The target is ORF2.

Target sequence: MTKWMSRADDNTDGVSFDDLEDVEVEDSGSGWINPDAGEEVIEEIKAFDPDAGDYGVVELGEKERPYSLNYSEREKMMAALVKGSVMAIRVSETEESFKNDEGETVTYNPKEVRFGSGD

Starting binder sequence: SPPMTAEELYERALELLEEGDESYEEEIIELAEQLAEIIRQDPDDKEAWRMLFTVSIRRQELFKR

Backbone model:
Amino acid sequence: MTKWMSRADDNTDGVSFDDLEDVEVEDSGSGWINPDAGEEVIEEIKAFDPDAGDYGVVELGEKERPYSLNYSEREKMMAALVKGSVMAIRVSETEESFKNDEGETVTYNPKEVRFGSGD
Amino acid sequence: SPPMTAEELYERALELLEEGDESYEEEIIELAEQLAEIIRQDPDDKEAWRMLFTVSIRRQELFKR
């Protein structure tokens, strides 16, 4: 029998590993903001870390989901923060394309970002 | 007189937020505008960004804006 170290002797008397049910933690919205084509996100900015990423990372909504700003988005946020702290992200259902450095056609769904106040 | 530093603007804004009177909201916004101007001149000033964000969020939480 393997001898185990315990913080509290006899507090686990009669309990075995197999008697305990594994608790599954639901990952509901804890990941990065990445809307699908045709979706939009409109949330309050709850936090901003200017040291994270190239242009800072915001945390959006009650679930505080992170979003990494690009240069233009950071400029827009600065202008809007004076009066508001709402961020809106919309991904187009319509694809656009370009040719990459290897001459390959790459398709993507354009993203639009706006900042403002919730009124 | 010389323009206020980011720290001076921030400390004044926090002082007004501590008072909590809605009559100060316009002055707090004006201080935030001056912070934003400092950031426009130096967009990599991380502490000024933290200050502006903090002032904006606390103002909105306090006055429901």

Every structure and binding effect described here is a computed prediction, and nothing has been measured.

## Design 1: L52Y and R59M

We begin with two mutations in the binder's third helix, L52Y and R59M. L52 rests against the target's M78 and L81, while R59 touches target K83 and hydrogen-bonds to the backbone of V82 and K83.

The result is a better predicted binder, and it becomes our working design. Y52 keeps the leucine's contacts, reaches target V82 and hydrogen-bonds to the backbone of M78. M59 settles against V82, and a few contacts elsewhere disappear. Both new side chains plausibly suit this hydrophobic stretch of target helix, but we cannot divide the credit here.

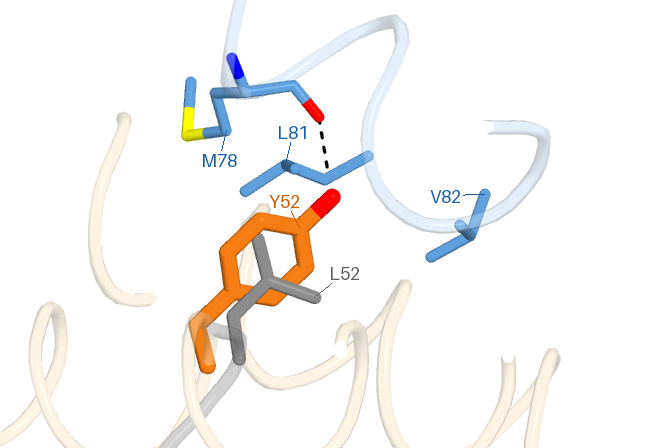
Binder mutation L52Y, with the old side chain in gray, the new one in orange, and target M78, L81 and V82 in blue. Each close-up shows one of several predicted models, with close polar atoms joined by dashes; the text counts only contacts that most of the models share.

## Design 2: Q60I

Further along helix 3 comes Q60I. In the working design, Q60 touches target G84 and hydrogen-bonds to the backbone of L81 and V82.

Predicted binding is about the same, so we keep glutamine. Isoleucine gives up the hydrogen bonds and lies against the target loop at G84 and S85. Perhaps those bonds add little, or the new packing offsets their loss.

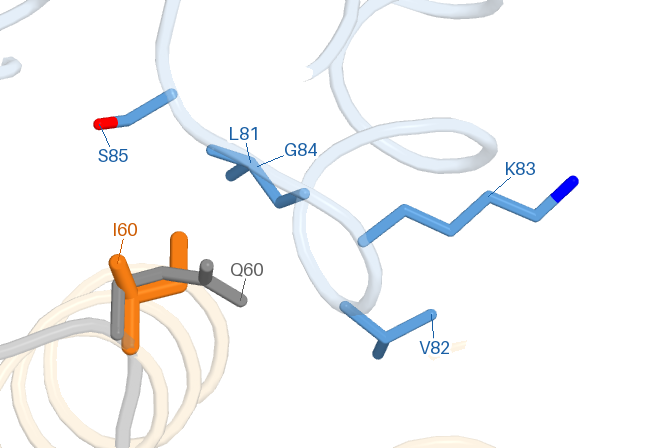
Q60I beside target residues L81 through S85.

## Design 3: F53Y

F53Y adds a hydroxyl to a ring in helix 3. The phenylalanine sits among the target's I45, A47, F48 and L81.

This is a far poorer predicted binder, and F53 stays. Tyrosine hydrogen-bonds to the backbone of target A47 and still touches A47 and F48, but loses I45 and L81. Accommodating the polar group probably draws the ring away from its hydrophobic partners.

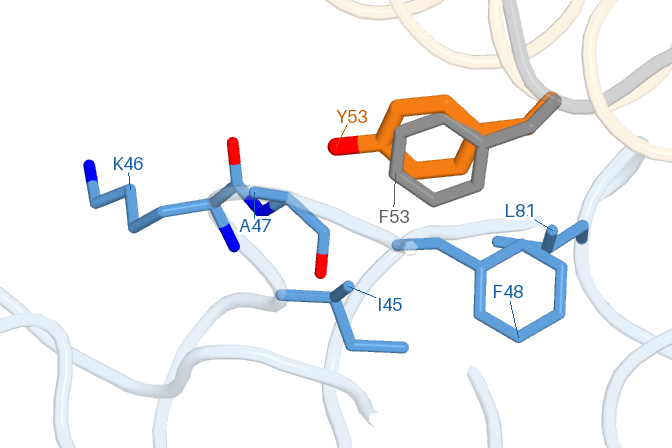
F53Y among target I45, K46, A47, F48 and L81.

## Design 4: A32Y

Now we move to helix 2 for A32Y. The alanine only grazes target V82.

We get a much poorer predicted binder and keep alanine. The variant has no reliable placement on the target, so we cannot read its contacts. One possibility is that the interface edge has no room for a ring here.

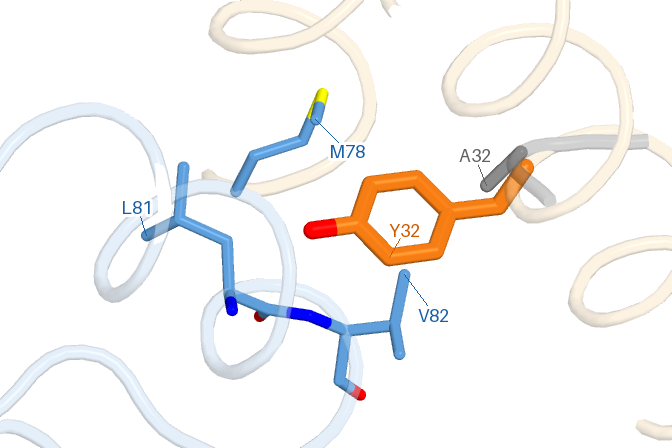
A32Y overlaid on the working design's pose, near target M78, L81 and V82.

## Design 5: R50A and S56A

R50A and S56A trim two side chains in helix 3. R50 forms salt bridges with target D49 and D51 and leans on P50, while S56 touches target L81.

Together they make a far poorer predicted binder, and the pair is dropped. A50 has no lasting contact with the target, whereas A56 touches L81 and V82. Losing the charge pairing is a plausible cause, though this design alone cannot separate the mutations.

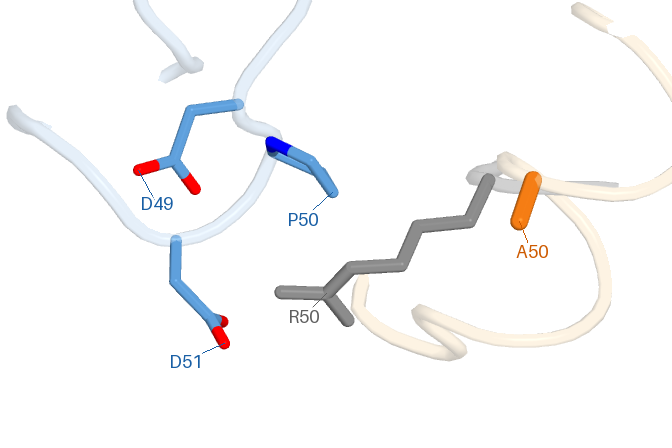
R50A opposite target D49, P50 and D51.

## Design 6: Q60M

Q60M returns us to the helix 3 glutamine that touches target G84 and bonds to the backbone of L81 and V82.

The design is neither a clearly better nor a clearly poorer predicted binder, so Q60 remains. Methionine stretches along target V82, K83 and G84. With three quite different side chains faring alike, this position looks tolerant.

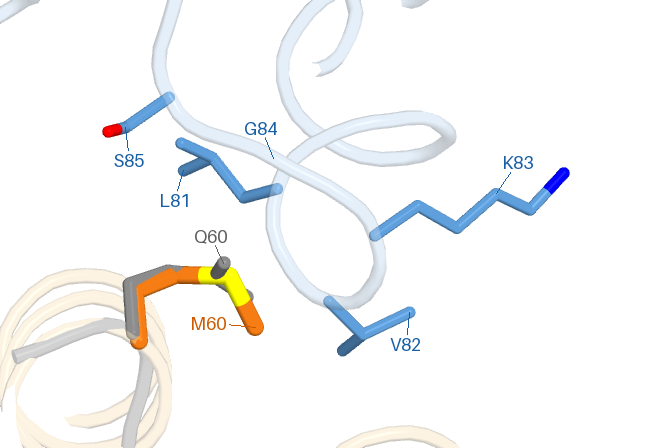
Q60M alongside target residues L81 through S85.

## Design 7: A36N and Y52I

Here we pair A36N in helix 2 with Y52I in helix 3. Both old residues touch target M78, and Y52 also bonds to its backbone and contacts L81 and V82.

The combination is a much poorer predicted binder, and we keep neither mutation. N36 touches target M78 and hydrogen-bonds to its backbone, but I52 merely brushes V82, and binder R40 loses M78. The shorter isoleucine may leave the hydrophobic patch uncovered, although the polar asparagine could also be responsible.

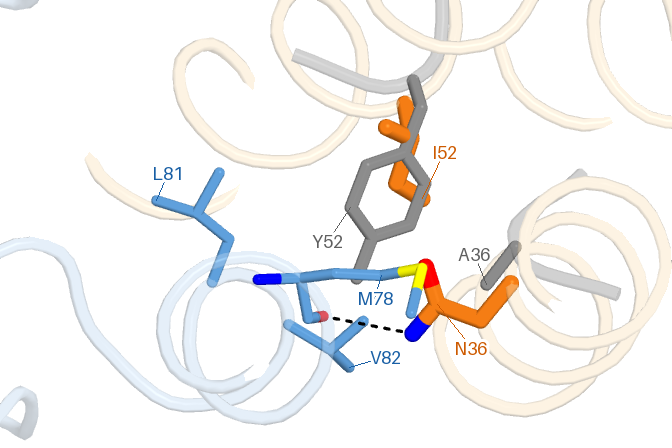
Y52I and A36N with target M78, L81 and V82.

## Design 8: W49Y

W49Y exchanges one aromatic residue for another in helix 3. The tryptophan spans target F48, P50, R74 and M78.

Tyrosine makes a far poorer predicted binder, so W49 stays. Y49 touches the same residues, while elsewhere binder R40 loses target M78 and binder Q60 gains target S85. These contacts do not readily explain so large a drop. Tryptophan's broader ring may simply fill the space more completely.

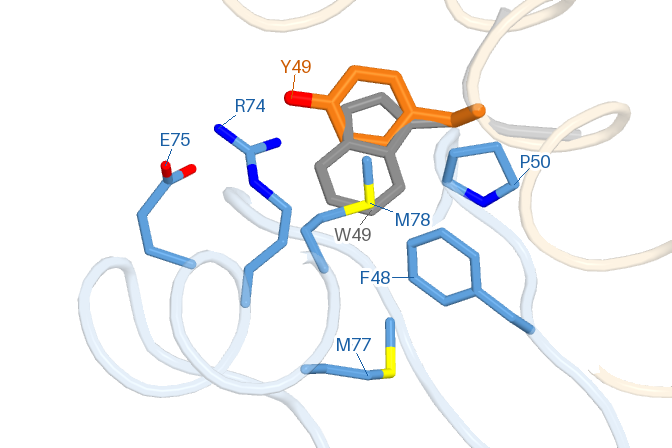
W49Y surrounded by target residues including F48, P50, R74 and M78.

## Design 9: A32T and Y52E

Next are A32T in helix 2 and Y52E in helix 3. A32 scarcely reaches target V82, while Y52 covers M78, L81 and V82 and bonds to the M78 backbone.

This design is a far poorer predicted binder and is set aside. No dependable bound arrangement emerges. Burying a charged glutamate against hydrophobic residues would probably be costly, but the branched threonine may contribute too.

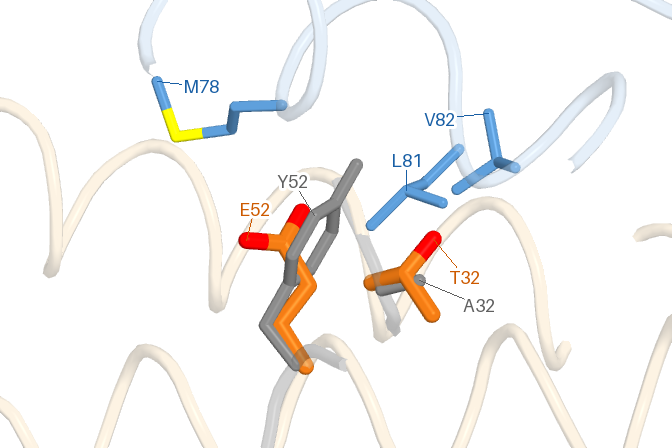
Y52E and A32T superimposed on the working design's pose, with target M78, L81 and V82.

## Design 10: R40V

R40V replaces a helix 2 arginine that lies against target M78.

What comes out is a much poorer predicted binder, and we retain arginine. The variant's position on the target is uncertain, so any explanation is tentative. Valine may lack the reach of arginine's long hydrocarbon stem, and its branching near the backbone is less favorable in a helix.

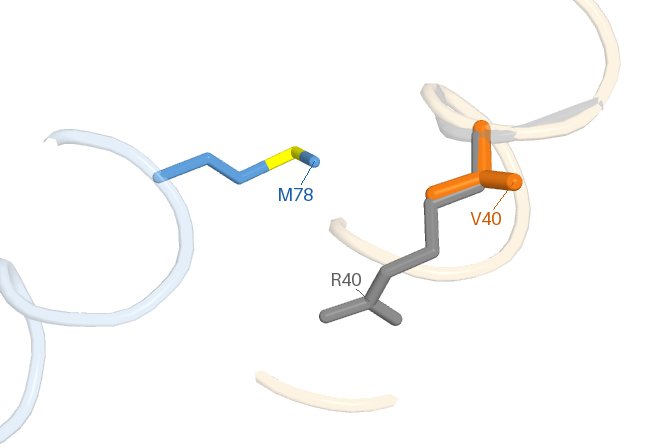
R40V placed on the working design's pose, next to target M78.

## Design 11: R40P and P43R

R40P changes that same arginine beside target M78, and P43R changes a proline in the following loop that lightly touches target R74.

The pair gives a far poorer predicted binder, leaving the working design unchanged. We have no trustworthy complex to inspect. Proline could disrupt helix 2, and the new arginine could repel target R74, but we cannot tell which effect matters, if either.

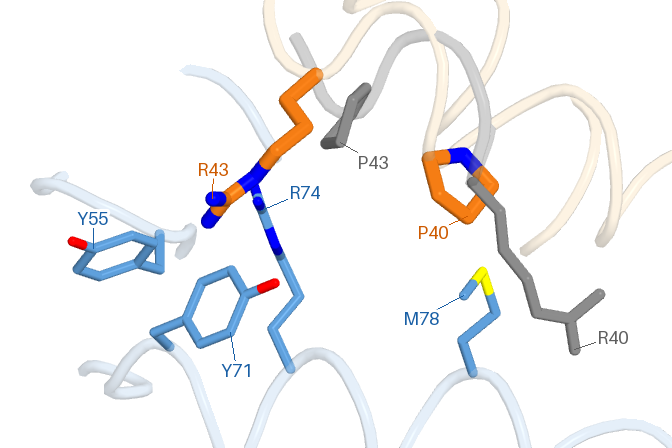
P43R and R40P overlaid on the working design's pose, with target Y55, Y71, R74 and M78.

## Design 12: S56A

Now we take S56A by itself. This helix 3 serine sits against target L81.

It is a better predicted binder, and A56 joins Y52 and M59 in the working design. Alanine touches the same leucine, so the gain may come from removing a hydroxyl beside a nonpolar surface, or from a steadier helix. We also learn something about design 5: it differs from this one only by R50A, which points to that mutation as the source of its loss.

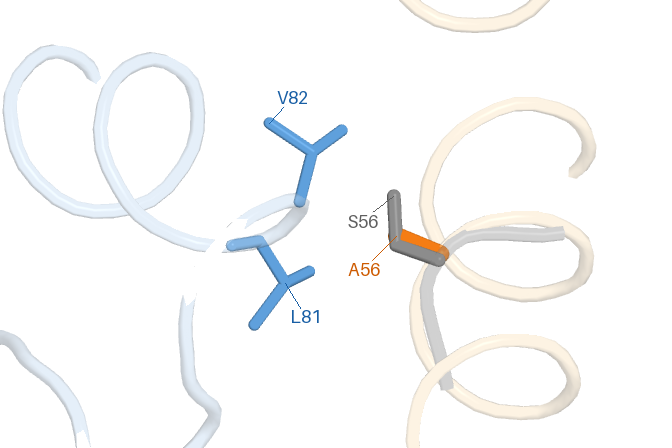
S56A facing target L81 and V82.

## Design 13: M59R

M59R restores the starting arginine in helix 3, replacing a methionine that contacts target V82.

The reversal yields a far poorer predicted binder, so methionine stays. Arginine finds no stable contact and does not recover its original hydrogen bonds, while binder Q60 loses its bond to the target's V82 backbone. In this setting M59 matters in its own right, probably because it gives V82 a nonpolar partner.

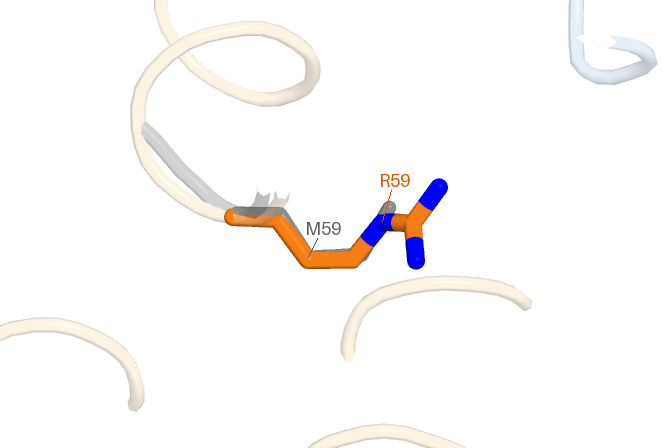
M59R, with the previous binder superimposed on the new pose and no target residue near enough to draw.

## Design 14: A56L

With A56L, we enlarge the helix 3 alanine that touches target L81.

Leucine makes this a much poorer predicted binder, and we keep alanine. The prediction does not settle on a convincing complex. Since serine and alanine both fit, the likely problem is size: a bulky side chain could hold the helix away from the target.

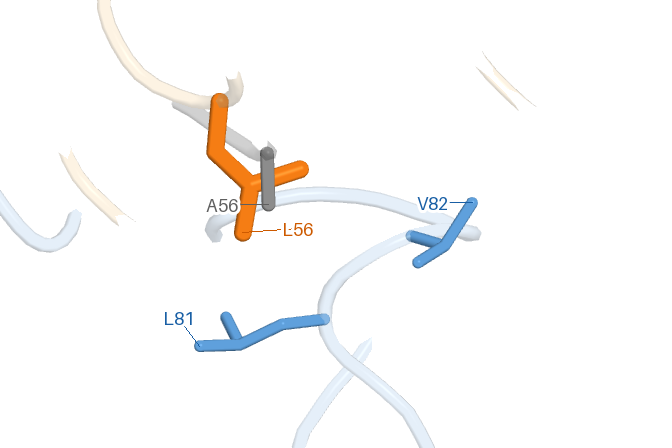
A56L near target L81 and V82.

## Design 15: I39L

I39L shifts the branch point of a helix 2 side chain that rests on target M78.

We obtain a better predicted binder and carry L39 forward. Leucine still touches M78, though binder A36 no longer does. Binder E33 now meets target V82, and the binder's loop engages target R74 through a backbone hydrogen bond from P43 and a salt bridge from D44. Leucine may seat the helix a little differently, bringing these partners together.

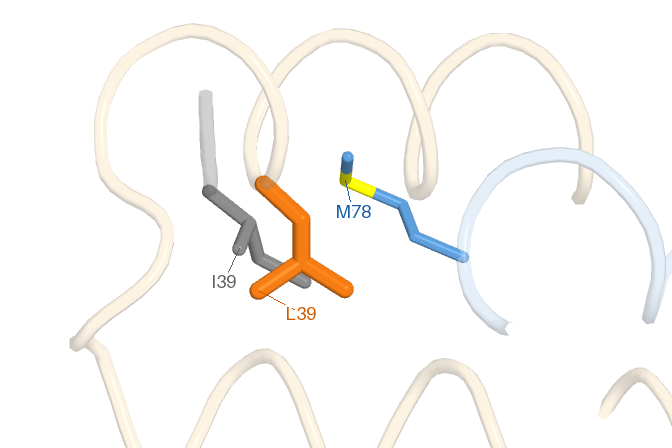
I39L against target M78.

## Design 16: F53V

F53V removes the helix 3 ring that contacts target I45, A47, F48 and L81.

The variant is about as good a predicted binder as the working design, so F53 is retained. Valine keeps target F48 and L81, while binder I57 picks up target I45 and K46, which may compensate. Taken with F53Y, this suggests that nonpolar character matters more here than a ring.

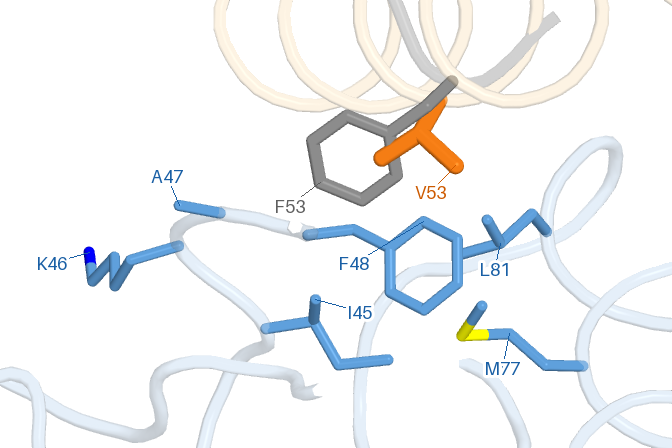
F53V with target I45, K46, A47, F48, M77 and L81.

## What the predictions favor

The best design overall is design 15, which carries I39L, L52Y, S56A and R59M. It is a far better predicted binder than the starting design, and its interface is modelled with confidence.

Final binder sequence: SPPMTAEELYERALELLEEGDESYEEEIIELAEQLAEILRQDPDDKEAWRMYFTVAIRMQELFKR

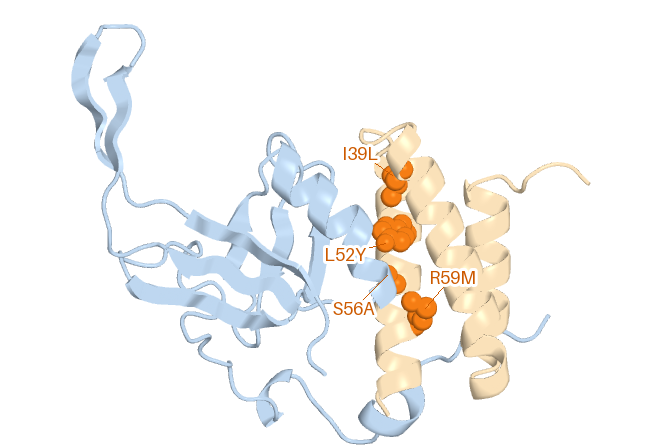
The whole final complex, with the target in pale blue, the binder in pale orange, and side chains changed from the start as orange spheres.

So what does this target want? The predictions favor hydrophobic coverage of its helical M78, L81 and V82 and the neighboring strand around F48. On the binder, that means a broad tryptophan at 49, a nonpolar residue at 53, leucine at 39, a small alanine at 56 and methionine at 59. Tyrosine at 52 combines packing with hydrogen bonds to the target backbone, although that position is never changed alone.

Around this core, the predictions favor binder R50 facing target D51 and binder R40 reaching target M78, and the best model pairs binder D44 with target R74. Binder position 60 accepts glutamine, isoleucine or methionine about equally.

They disfavor tyrosine at binder positions 32, 49 and 53, bulk at 56, arginine at 59, and shortening the arginines at 40 and 50. As F53Y suggests, a new hydrogen bond may not repay the hydrophobic packing given up to make it.